The surface this nanobody covers on CymR, an HTH-type transcriptional regulator from a Bacillota bacterium, is made of helices and their adjoining loops. It mixes valine, leucine and isoleucine side chains with polar glutamines and acidic glutamates.

The target sequence is: MKFSTRSEYGLRAMVVLAGIEDATPVSLRQIASLEQISEQYLEQIFMDLKKAELVQSIRGAYGGYLLARDASEISIRQILEVLEGPIFHCECLGKDGEQPSCSFKEEPCIVQVVWRRLQDGMDHILEGMNLRDLQQGKYL

The starting nanobody is: EVKLVESGGGLVQPGGSLRLSCAASGSLFSFFNMGWYRQTPGKQRDLVADITSKGTTNYGDSVKGRFTISRDNTKNTVYLQMNSLKPEDTAVYYCYGAFLRLYEYWGQGTQVTVSS

In silico complex, binder last:
Amino acid sequence: MKFSTRSEYGLRAMVVLAGIEDATPVSLRQIASLEQISEQYLEQIFMDLKKAELVQSIRGAYGGYLLARDASEISIRQILEVLEGPIFHCECLGKDGEQPSCSFKEEPCIVQVVWRRLQDGMDHILEGMNLRDLQQGKYL
Amino acid sequence: EVKLVESGGGLVQPGGSLRLSCAASGSLFSFFNMGWYRQTPGKQRDLVADITSKGTTNYGDSVKGRFTISRDNTKNTVYLQMNSLKPEDTAVYYCYGAFLRLYEYWGQGTQVTVSS
């Protein structure tokens, strides 16, 4: 299983925000410079993080972004859920050849249970991790 | 883009002094941990000195009492004052910056040669 480049850069950006101890807003230009990626790419990431209320924007010439709450109150699961979206899908047939098998499968689905268990396990691990501890290197 | 540019290297007699400077471009310098490493041909880079974002310093054993690291956050610059230089201090000196154990940056290095 691979996490996207979007999730890698988004998680890195959240760690940057957690590491700014004096509550100074950080601009996307500053983060883009550190990560050596386009500011426009980060704008897309931060739009979703803001919509999920993980970051807040500060307007003005000295504006930028801050975490929306203390880094210890932000789980890694919350961050990755925003950045990856649904990790697992029902892999029934596609919409253009839509099969009633997804809608008419018996419960529980024998094959689907594998993905559900994997998802639950990952959620458990990631919910036990928070942004402050990650930023401080606790999980190394 | 974060860049680190060293200056102040050169040739000096044993017992002499040099001051190395490292100018950092880019943002968030005041949050970086900065340092100096040195390397002789065929060997790994060795820590000379580092200074945290809060000003706490650390020195390699072979340079304690002779070298002083300092930083000026208003000029985005780190300094290494090297006194009582010895021939074994001859090396390429690299400026190093790190942020959050996530971003690492190195300068291109400046040669210091201590010789008669």

All structures and binding changes here come from a model's assessment of each variant's interface, not from measurement. Residues are numbered sequentially along each chain, without an antibody scheme. Every mutation is in the binder, and each step is built on and compared with the best design so far.

What happens when F31W in CDR1 joins R101K and L102F in CDR3? F31 starts against target I20 and D22, R101 grazes target Q136, G137 and L140, and L102 rests on target R12 and V15.

Predicted binding is essentially unchanged, so the starting design stays. W31 reaches target V16, I20, V26 and Q30, K101 hydrogen-bonds to the target's Q136 backbone, and F102 meets target V15, Q135 and L140. Losses elsewhere, including binder Y105's hydrogen bond to the target's L34 backbone, may offset these gains.

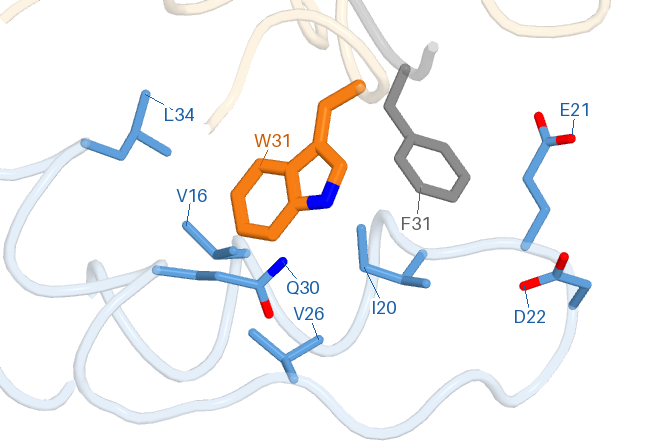
F31W is shown near target V16, I20, D22 and V26, with the old side chain gray, the new one orange and target residues blue. In every panel, a dashed line is a polar contact in that particular model; the description keeps to bonds found in a majority of the models.

How does F99L fare on its own? This CDR3 phenylalanine lies against target I20 and L34.

The variant ranks lower and is dropped. The model cannot place it reliably, perhaps because this version of the loop needs the larger ring to span those hydrophobic residues.

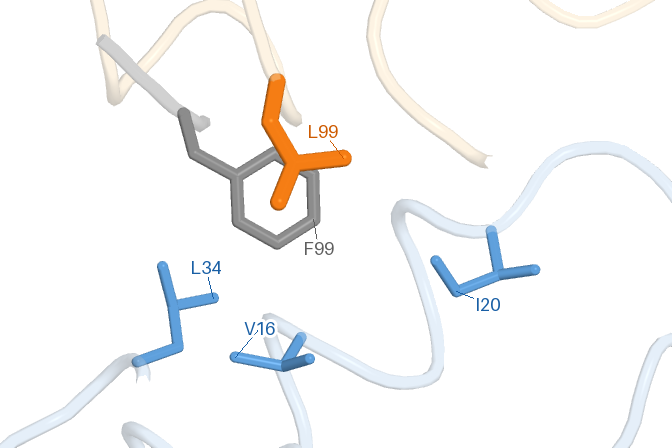
F99L appears beside target V16, I20 and L34.

What about L28M, which replaces a CDR1 leucine touching target L34?

The calculation disfavors it, and leucine stays. The complex is too uncertain for its contacts to explain why.

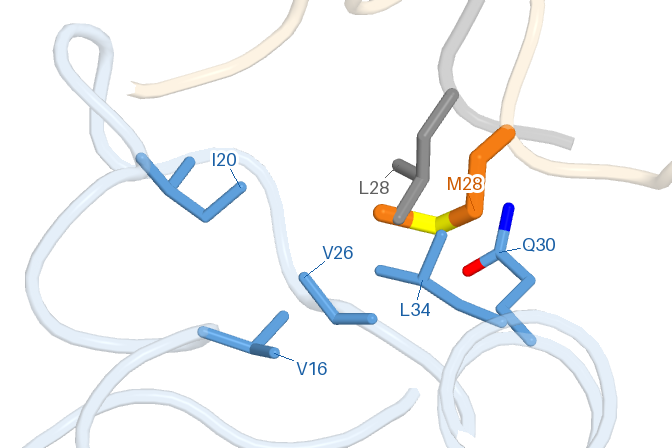
L28M is drawn with target V16, V26, Q30 and L34.

What comes of shrinking CDR3 side chains with F99L, L100G and Y103H? F99 contacts target I20 and L34, L100 covers target V15, V16 and G19, and Y103 leans on target V16, L34 and E35.

Predicted binding is improved, and all three mutations are carried forward. L99 sits against target G19, G100 only brushes target Q135, and H103 retains contact with target L34 and E35 while adding a hydrogen bond to E35. Since F99L alone is disfavored, its companions appear to change what fits, possibly because glycine lets the loop settle differently.

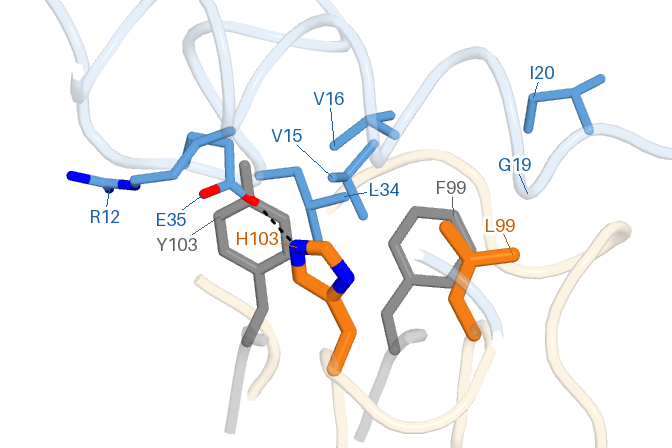
Y103H and F99L are shown with target G19, I20, L34 and E35.

Where do G100A and H103Y lead? G100 lies at the edge of target Q135, while H103 touches target L34 and hydrogen-bonds to target E35.

The pair ranks far lower, with no dependable binding arrangement, and is discarded. Even a methyl group may restrict the loop, or tyrosine may fail to replace histidine's hydrogen bond.

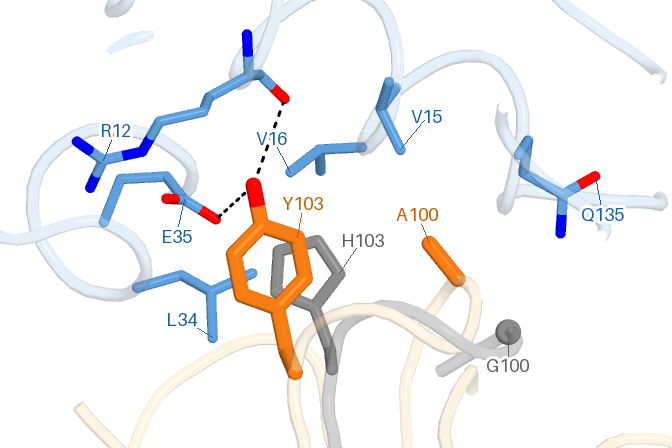
H103Y and G100A appear among target V15, L34, E35 and Q135.

How does the design respond to F32K, H103K and Y105V? F32 in CDR1 and Y105 in CDR3 both skim target L34, and H103 engages target L34 and E35.

Predicted binding is sharply reduced, and none is kept. The nanobody's placement becomes uncertain. Lysine could in principle pair with the target glutamate, but removing three rings may cost too much of the loops' shape.

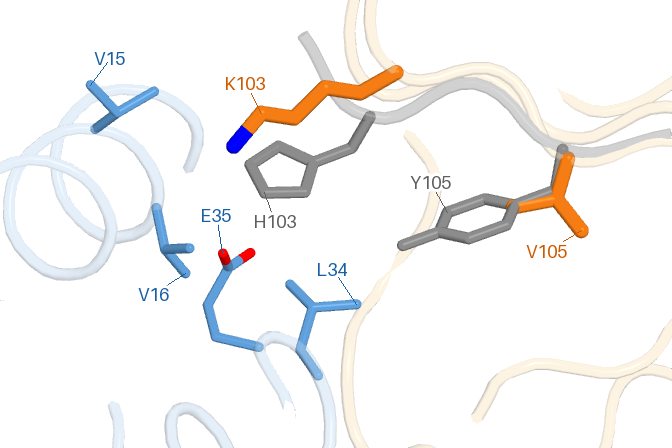
H103K and Y105V are overlaid on the earlier design's pose beside target V16, L34 and E35.

What does F32H do by itself, given that the phenylalanine makes only glancing contact with target L34?

It is predicted to weaken binding, so F32 remains. Histidine touches the same target residue just as lightly, and the contacts leave the loss unexplained.

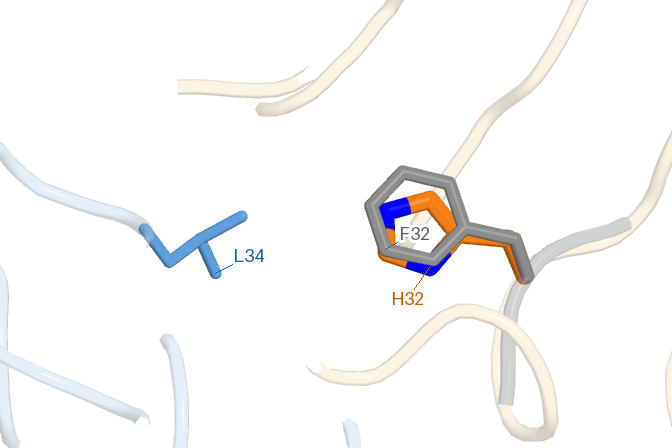
F32H is shown next to target L34.

What follows from combining F31H, G100L and R101K? F31 now rests on target I20 and T24, G100 brushes target Q135, and R101 lies against target Q136.

The combination is strongly disfavored and set aside. H31 and K101 keep the same partners, and L100 gains packing against target V15 and Q135, so lost contacts are not the explanation. A more polar ring beside isoleucine, or the loss of glycine's flexibility, could be responsible.

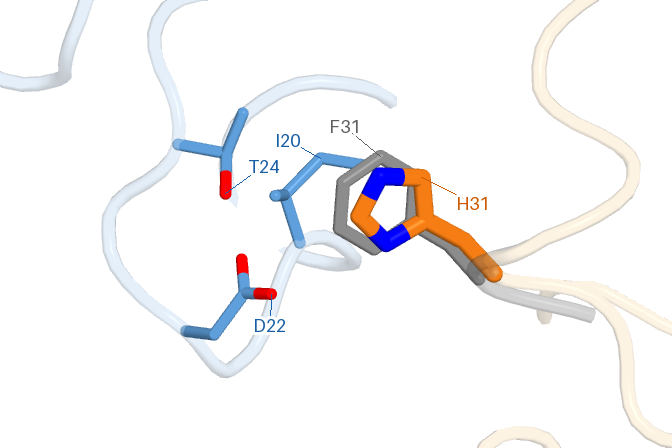
F31H is drawn with target I20, D22 and T24.

And if F31M is paired with L99A? The outgoing F31 covers target I20 and T24, and L99 meets target G19.

This variant ranks much lower and is not retained. The model finds no clear way to seat it, plausibly because both mutations take hydrophobic bulk out of the interface.

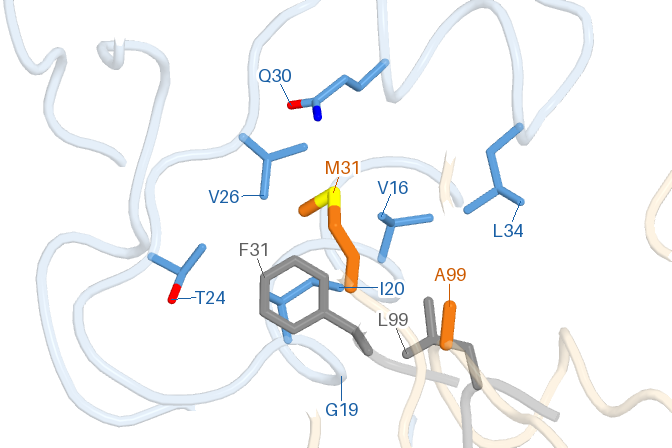
F31M and L99A appear with target V16, G19, I20 and T24.

How do L28T and F31L affect CDR1? At this point L28 contacts target V26 and Q30, and F31 contacts target I20 and T24.

Predicted binding falls steeply, and both are dropped. The nanobody shifts, with T28 against target Q30 and L34, and L31 moving onto target V26 and Q30. The smaller side chains may be unable to hold CDR1 in its earlier position.

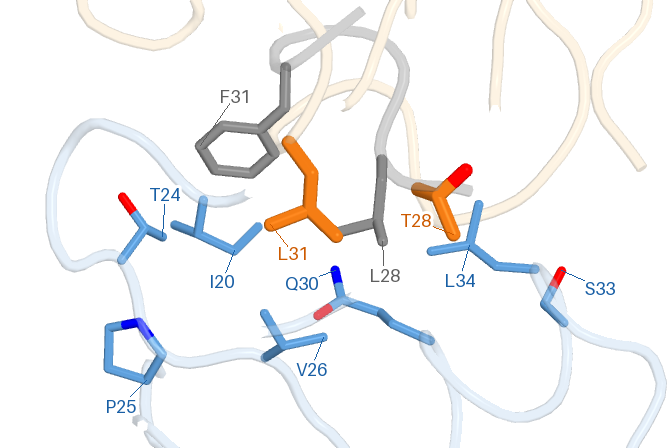
F31L and L28T are shown near target I20, V26, Q30 and L34.

What is the effect of Y105R, at a tyrosine that just grazes target L34?

The calculation strongly disfavors it, so tyrosine stays. Arginine finds no lasting partner on the target, although binder L28 gains contact with target L34. Such small changes hardly explain the result; the tyrosine may support the nanobody's own loops.

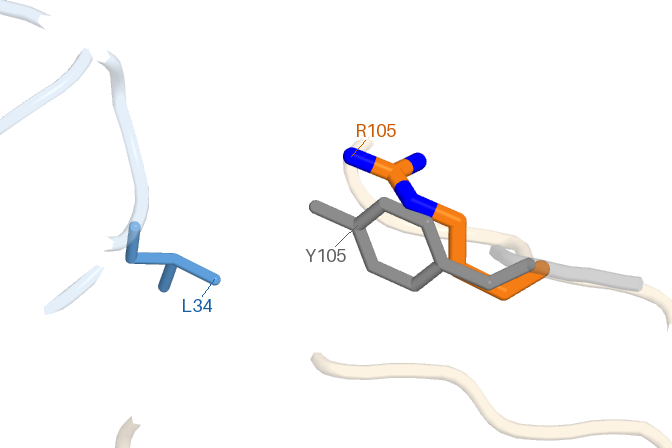
Y105R is drawn beside target L34.

How does F32W compare, enlarging a ring on the fringe of target L34?

It ranks far lower and is discarded, with no trustworthy model of the complex. Together with F32H, this suggests that both the size and the nonpolar character of phenylalanine suit the position.

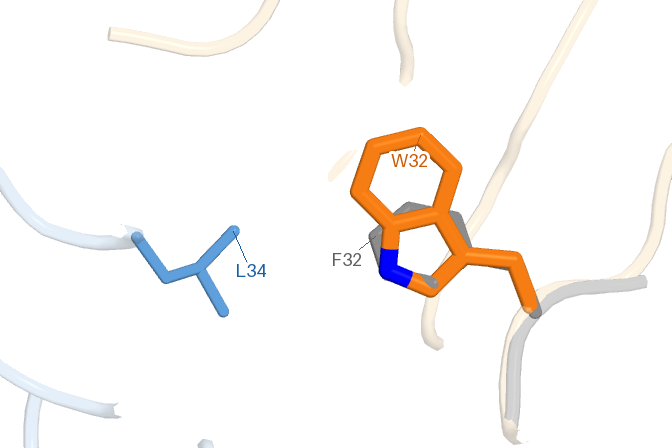
F32W appears alongside target L34.

What do F31N and G100L do together? F31 sits on target I20 and T24, while G100 scarcely reaches target Q135.

They are predicted to weaken binding greatly, and neither is kept. The binding geometry is unresolved. A polar amide may suit the target isoleucine poorly, and leucine may constrain CDR3, but this step cannot separate the two.

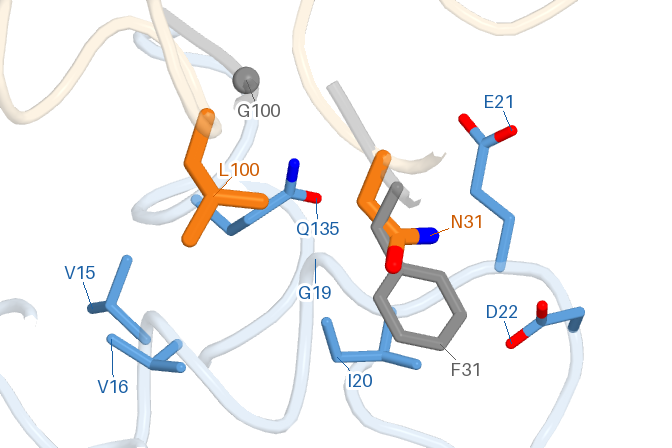
F31N and G100L are shown with target V15, G19, I20 and Q135.

What happens when L28M returns alongside R101K? L28 touches target V26 and Q30, and R101 rests on target Q136.

The pair is favored by the calculation and becomes the best design so far. M28 extends its contacts to target V16 and L34. K101 lies against target Q136 and G137, and its backbone hydrogen-bonds to that of target Q135. Binder F31 also picks up target V26, and binder L99 target V16. Flexible methionine may fill the hydrophobic patch better now that CDR3 has changed, though neither mutation can be credited alone.

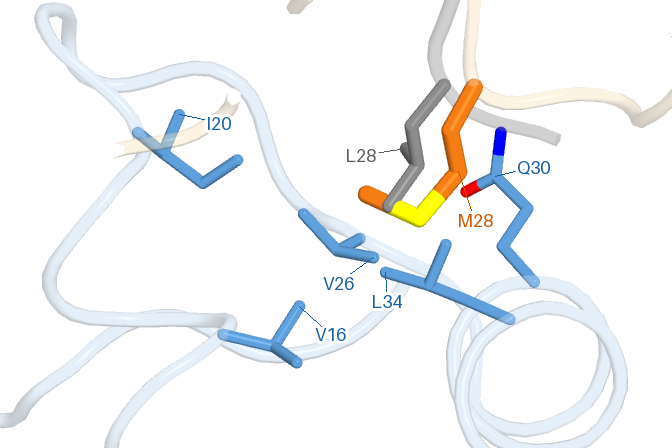
L28M is drawn among target V16, I20, V26, Q30 and L34.

How do M28R, F31M and H103Y fare? M28 spans target V16, V26, Q30 and L34; F31 covers target I20, T24 and V26; and H103 touches target V16 and L34 while hydrogen-bonding to E35.

Predicted binding is greatly reduced, and the set is dropped. No reliable placement emerges. Burying a charge among hydrophobic residues is a likely cost, though the other mutations may contribute.

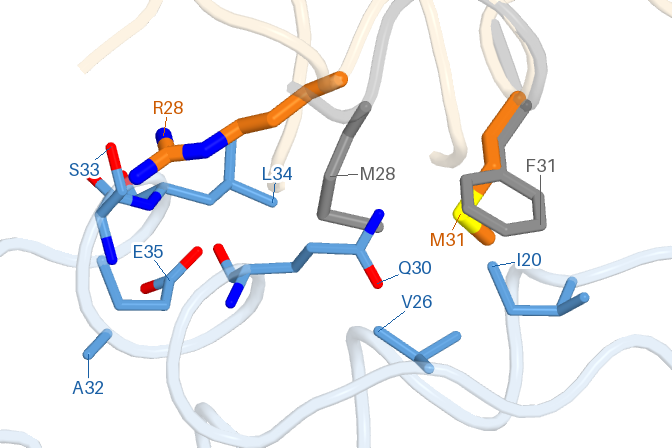
M28R and F31M are overlaid on the earlier design's pose near target I20, V26, Q30 and L34.

What does L102F do alone? The leucine now contacts target V15, L134 and L140.

The variant ranks higher and is carried forward. F102 lies against target L134 and L140, and binder L99 gains a hydrogen bond from its backbone to target Q135. The broad ring probably suits the two leucines and may help position the loop.

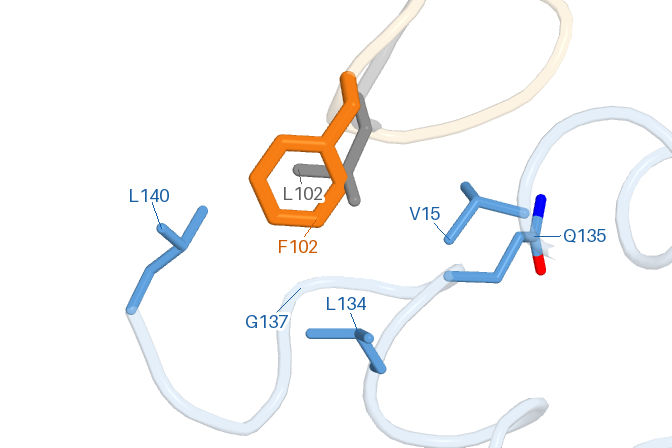
L102F appears with target V15, L134, Q135 and L140.

What comes of adding charges with S53D and F102R? S53 in CDR2 lightly touches target E21, and F102 rests on target L134 and L140.

The calculation heavily disfavors the pair, and neither is adopted. D53 lies near the target's similarly negative E21 and D22. R102 leaves the leucines to form a salt bridge with target E35, but also presses against the positive target R12. Repulsion and lost packing probably outweigh the salt bridge, and the hydrogen bonds from binder N33 to target E21 and binder L99 to target Q135 disappear.

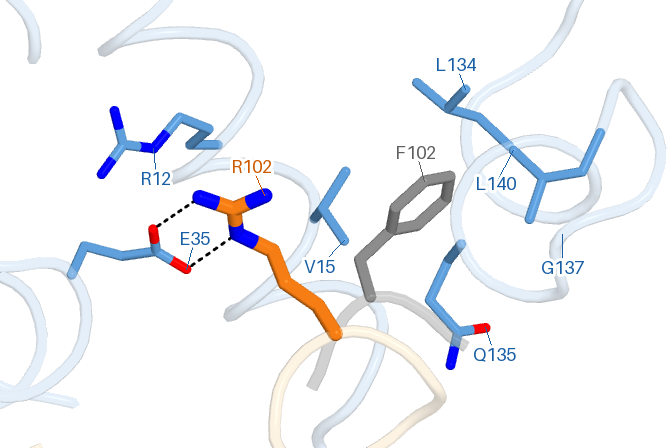
F102R is shown with target R12, E35, L134 and L140.

What if G100L and K101R restore the starting residues? G100 skims target Q135, while K101 bonds to that residue backbone to backbone and contacts target Q136 and G137.

The result ranks far lower, so G100 and K101 stay. The model is unsure where this variant sits. Every replacement of G100 accompanies a large predicted loss, suggesting that the loop needs glycine, although other mutations are always present.

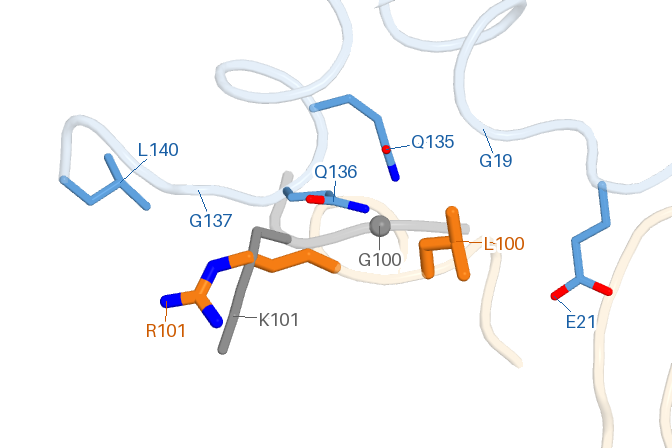
K101R and G100L are drawn near target G19, Q135, Q136 and G137.

The best design overall carries L28M, F99L, L100G, R101K, L102F and Y103H. It ranks far above the start, and its interface is predicted with confidence.

Its sequence is: EVKLVESGGGLVQPGGSLRLSCAASGSMFSFFNMGWYRQTPGKQRDLVADITSKGTTNYGDSVKGRFTISRDNTKNTVYLQMNSLKPEDTAVYYCYGALGKFHEYWGQGTQVTVSS

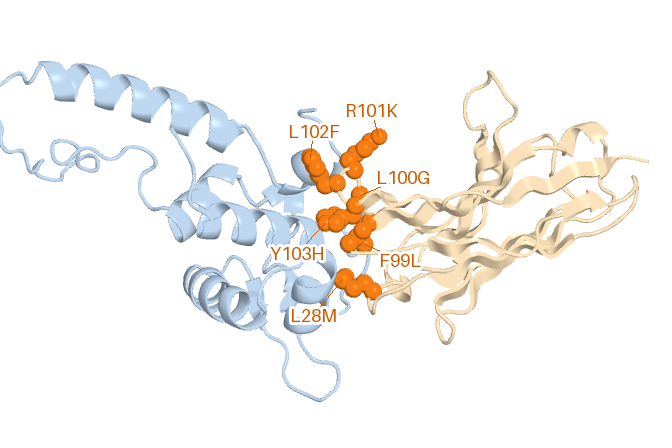
The whole final complex shows the target in pale blue and the binder in pale orange, with side chains that differ from the start as orange spheres.

What, then, does this target want from a binder?

The predictions favor hydrophobic cover for target V16, I20, V26 and L34, supplied in CDR1 by methionine at 28 and phenylalanine at 31. In CDR3 they favor leucine at 99 against target V16 and G19, glycine at 100, lysine at 101 along target Q135 to G137, phenylalanine at 102 on target L134 and L140, and histidine at 103 hydrogen-bonded to target E35. Binder E1, S27 and N33 add further hydrogen bonds. These choices depend on one another: L28M and F99L are each disfavored alone in the starting design, and only L102F shows a predicted gain as a single mutation.

The predictions also favor keeping F32 and Y105, despite their slight contact with the target. They go against combinations that give position 100 a side chain again, make 31 smaller or more polar, or put charge at 28 or 102, and they suggest keeping acidic side chains away from target E21 and D22.